# Mutating a minibinder against the ADRM1 Pru domain

The target was the Pru domain of the human proteasomal ubiquitin receptor ADRM1.

Target sequence: ASNKYLVEFRAGKMSLKGTTVTPDKRKGLVYIQQTDDSLIHFCWKDRTSGNVEDDLIIFPDDCEFKRVPQCPSGRVYVLKFKAGSKRLFFWMQEPKTDQDEEHCRKVNEYLNNP

Starting binder sequence: QTFLEKNIEAVKKYFPESEQEDALKLNRAMIEEMYGEKNLENVSAEIVSSYAKAYREIRDLQQ

All structures and binding effects described here were predicted by computation, and none was measured in a laboratory.

## Positions near target F89

The first mutant combined K25R and M34Q in binder helix 2 and was predicted to strengthen binding. Binder position 25 made no lasting target contact as lysine or arginine. M34 had rested against target R87 and F89, whereas the similarly sized but polar glutamine kept only F89. These contacts did not explain the gain, and neither mutation could be credited alone. Both entered the working design.

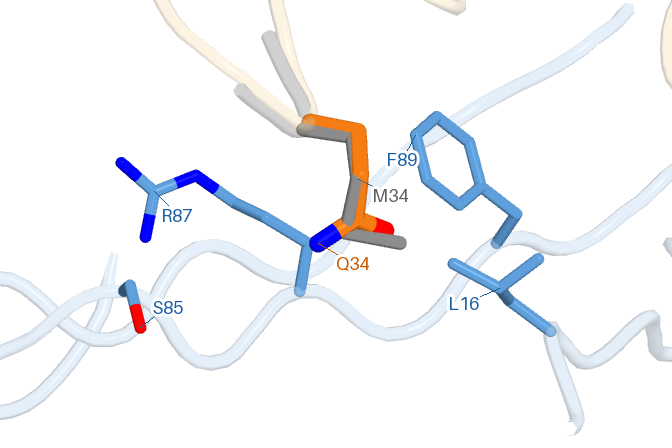
M34Q is shown with target L16, S85, R87 and F89, with the old side chain in gray, the new one in orange and target residues in blue. Dashes in these pictures mark polar contacts in a single prediction; the text counts only contacts that most of the models share.

Y51W, in helix 4, was predicted to be beneficial. The tyrosine had touched only target V21, while tryptophan also reached M14, L16 and F89 on the target's strands. Its larger ring system probably covered this hydrophobic patch more fully. Binder Q34 also gained target L16, although binder S50 and A54 lost some packing. The mutation was carried forward.

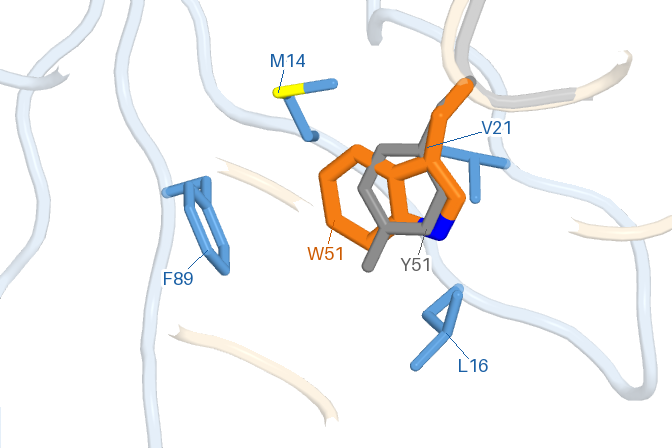
Y51W is shown with target M14, L16, V21 and F89.

## Along helices 2 and 4

With M30Y in helix 2 and Q62L in helix 4, predicted binding was essentially unchanged. Binder Y30 kept target V68 and exchanged F89 for V76. Binder L62 still lay against target R75 and W91 but lost the hydrogen bond to the M92 backbone, which a leucine side chain cannot make. New packing elsewhere may have offset this and other lost polar contacts. Neither mutation was kept.

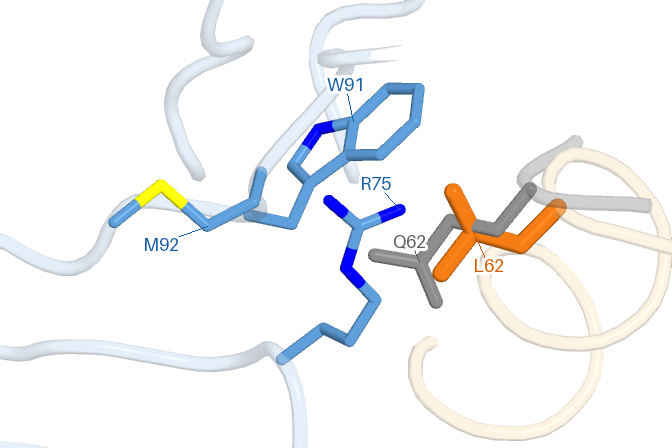
Q62L is shown with target R75, W91 and M92.

F3S in helix 1 and L26A in helix 2 were together predicted to be neutral. Binder position 3 had no stable contact with the target. Shortening L26 gave up target V68 and P69 for C71, while binder D22 gained a hydrogen bond to target S73. This stretch of the target seemed able to accommodate a smaller neighbor. The working design stayed as it was.

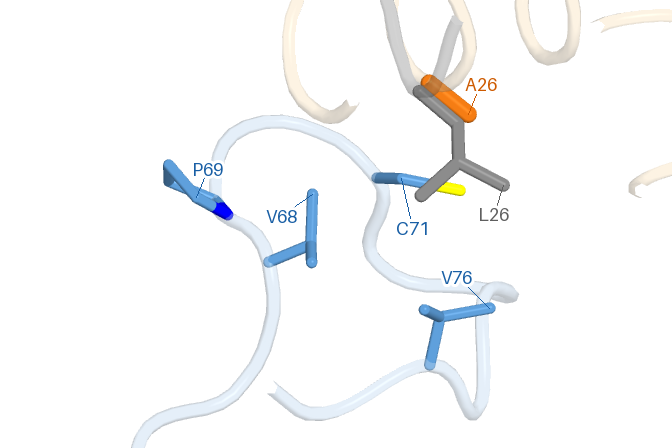
L26A is shown with target V68, P69, C71 and V76.

Pairing Q34E in helix 2 with I47T in helix 4 left predicted binding about the same. Glutamate, close to glutamine in shape, retained the packing against target L16 and F89. The smaller threonine only grazed target T19, where isoleucine had packed, suggesting that close packing there was dispensable in this mutant. The pair was set aside.

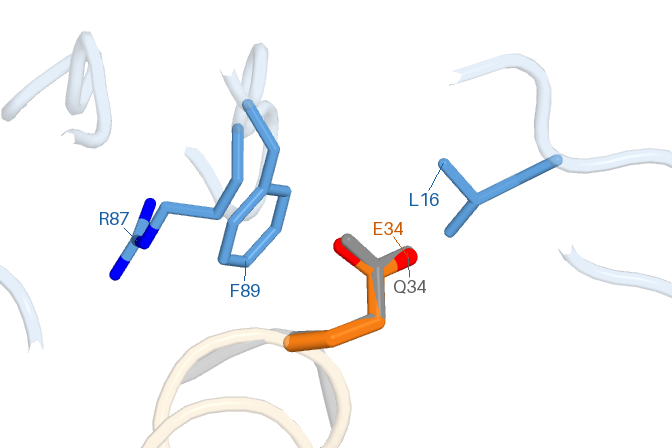
Q34E is shown with target L16, R87 and F89.

Q62F, near the binder's C terminus, was predicted to be neutral. The ring lay against target W91, M92 and Q93, giving up the glutamine's contact with R75 and its hydrogen bond to the M92 backbone. Binder E33 also lost its salt bridge to target K80. The new packing may have roughly balanced these losses, and Q62 was retained.

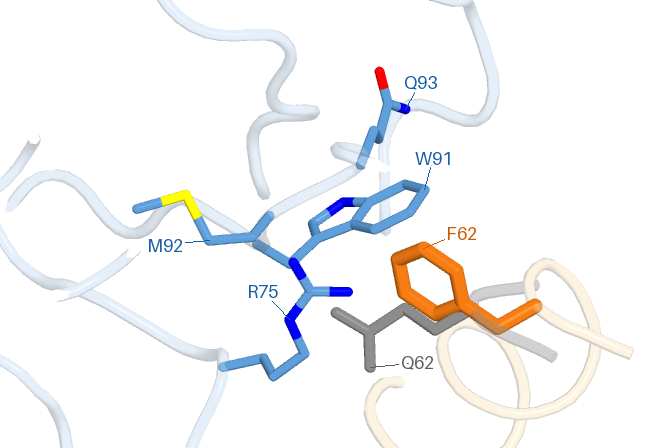
Q62F is shown with target R75, W91, M92 and Q93.

The helix 2 mutant carrying R25V and L26Y showed no clear change in predicted binding. Binder V25 touched target Q70. Where leucine had met target V68 and P69, tyrosine packed against V68, C71, G74 and V76 and hydrogen-bonded to the V68 and V76 backbones. However, binder E33 lost its salt bridge to target K80 and its backbone hydrogen bond with R87, so local gains may have been paid for farther along the helix. Neither mutation was adopted.

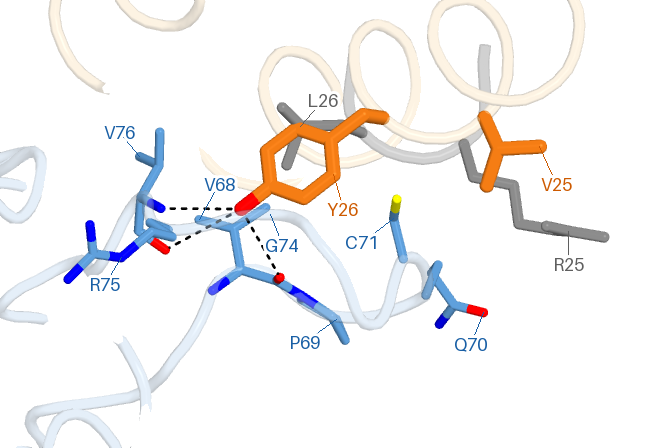
L26Y and R25V are shown with target V68, P69, Q70, C71, G74, R75 and V76.

## The edges of the interface and beyond

D22E in helix 2 and V48A in helix 4 were predicted to strengthen binding slightly. Aspartate had only brushed S73 in a target loop, whereas glutamate, longer by one methylene group, packed against it and formed a hydrogen bond. Binder position 48 had no persistent target contact, and binder W51 lost target L16. The extra reach was a plausible cause, although D22E was never tested alone. Both mutations joined the working design.

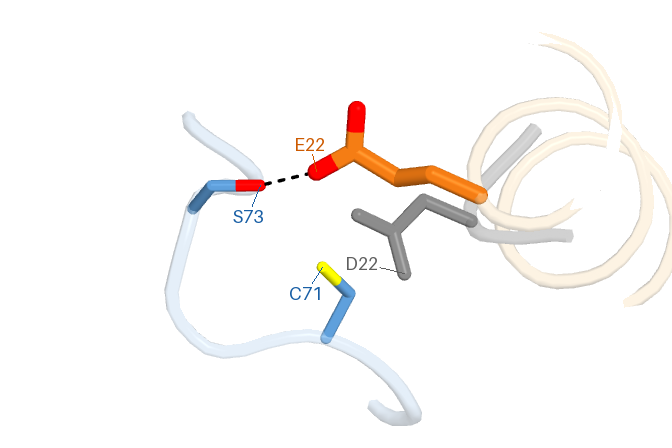
D22E is shown with target C71 and S73.

Predicted binding was about the same after E57I and R59K in helix 4. Binder E57 had packed against target P23 and K25 and formed a salt bridge with that lysine. Isoleucine kept only P23, while binder position 59 engaged the target in neither form. The salt bridge may have contributed little, as is common for charge pairs exposed to water. The mutations were not retained.

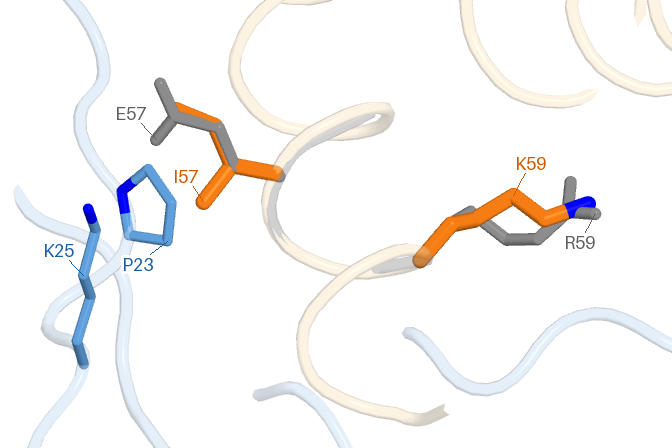
E57I and R59K are shown with target P23 and K25.

E9A in helix 1, together with R56Q in helix 4, was predicted to be neutral. Neither position held a steady contact with the target before or after, which probably explained why removing these opposite charges mattered little. The working design was left alone.

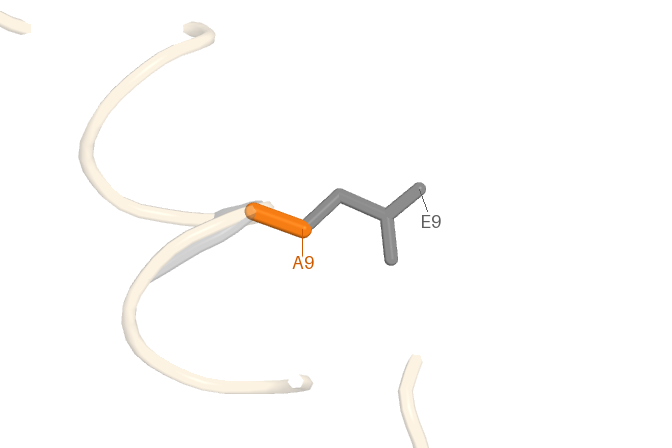
E9A is shown, with no target residue near enough to be drawn.

## Around target L16, V21 and R87

Q34E on its own was predicted to be deleterious, though with some doubt. Glutamate packed against target L16 and F89 just as glutamine had, so these contacts offered no direct explanation. Placing a charge beside hydrophobic residues may have carried a desolvation cost. Any such cost must have been small or offset in the earlier, neutral pairing with I47T. Q34 stayed.

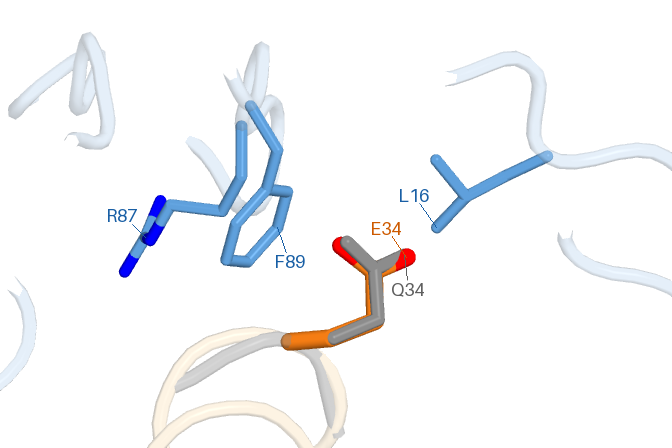
Q34E is shown beside target L16, R87 and F89.

L26M and Q34M, both in helix 2, left predicted binding essentially unchanged. Binder L26 had by then been touching only target G74, and the flexible methionine reached V68, P69 and V76 instead. Binder M34 preserved the contacts with target L16 and F89. The mutations could each have been neutral or could have cancelled out, and neither was carried forward.

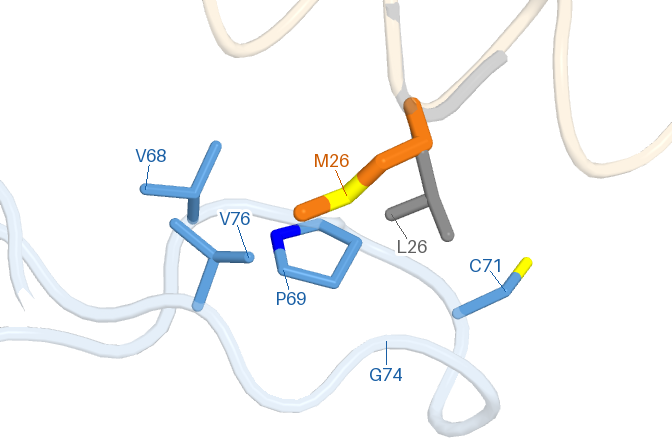
L26M is shown with target V68, P69, C71, G74 and V76.

With W51Y, a return to the starting residue in helix 4, predicted binding was greatly reduced. Tyrosine held on to target V21 but lost M14 and F89, and binder Q34 lost target L16. New packing by binder L26 and M30 did not appear to compensate. This single mutation mirrored Y51W and supported the inference that the patch called for the broader indole ring. The working design kept W51.

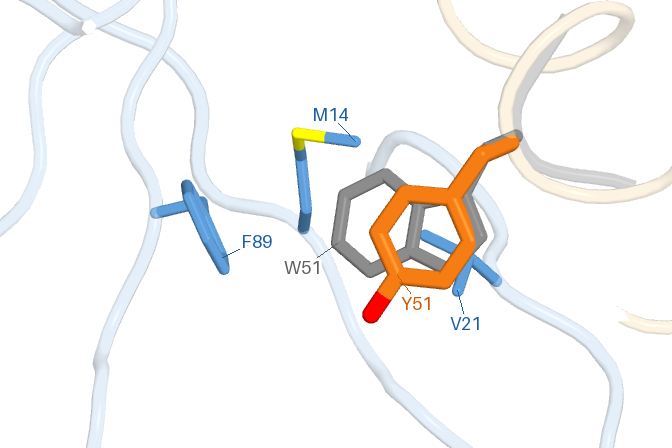
W51Y is shown with target M14, V21 and F89.

The combination of E19Q and Q34M in helix 2 was predicted to weaken binding. Binder position 19 made no stable target contact, and M34 added target R87 to L16 and F89. Elsewhere, binder E22 lost its hydrogen bond to target S73, which may have contributed. Because Q34M had also appeared in a neutral mutant, the decline could not be assigned to it alone. Both mutations were dropped.

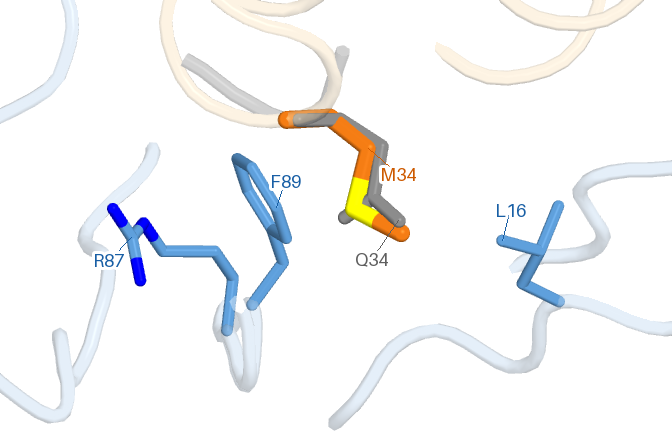
Q34M is shown with target L16, R87 and F89.

M30W with E33V, also in helix 2, was predicted to be deleterious. Tryptophan extended the methionine's contact with target V76 to M14, V68 and F89. Valine kept the glutamate's packing against target V78, R87 and F89 and made a backbone hydrogen bond with R87, but the salt bridges to K66 and R87 disappeared. Leaving these basic residues without their acidic partner was a plausible cause, although the bulky tryptophan may also have disturbed nearby packing. Neither mutation was kept.

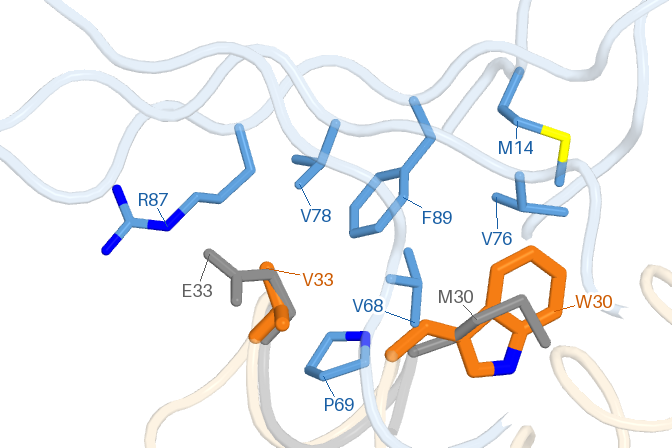
E33V and M30W are shown with target M14, V68, P69, V76, V78, R87 and F89.

## The interface as a whole

The best design carried D22E, K25R, M34Q, V48A and Y51W. Its predicted binding was greatly improved over the start, and its interface was modelled with confidence.

Final binder sequence: QTFLEKNIEAVKKYFPESEQEEALRLNRAMIEEQYGEKNLENVSAEIASSWAKAYREIRDLQQ

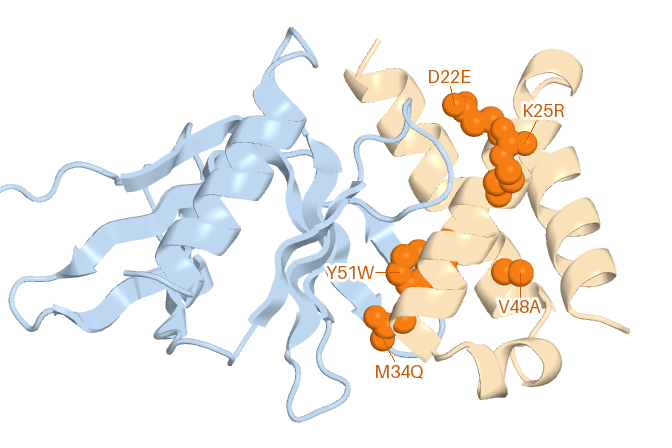
The final complex is shown with the target in pale blue, the binder in pale orange and the side chains that differ from the start as orange spheres.

Above all, the predictions favored tryptophan at binder position 51, spanning target M14, V21 and F89. Along the same helix, binder A54, I58 and L61 supplied nonpolar packing across target V21, P23 and W91, and binder S50 hydrogen-bonded to the target V21 backbone, although these positions were never varied.

On helix 2, the favored design placed acidic E33 against target K66 and R87, uncharged Q34 beside target L16 and F89, and E22 within hydrogen-bonding reach of target S73. These preferences were less certain because they rested mostly on paired mutations. Binder positions 26, 57 and 62 tolerated other side chains without predicted gain.

The predictions argued against shrinking binder W51 to tyrosine, against removing the charge of E33 while enlarging M30 and, tentatively, against a negative charge at position 34. Extra packing generally brought no predicted benefit when existing hydrogen bonds or salt bridges were lost along with it.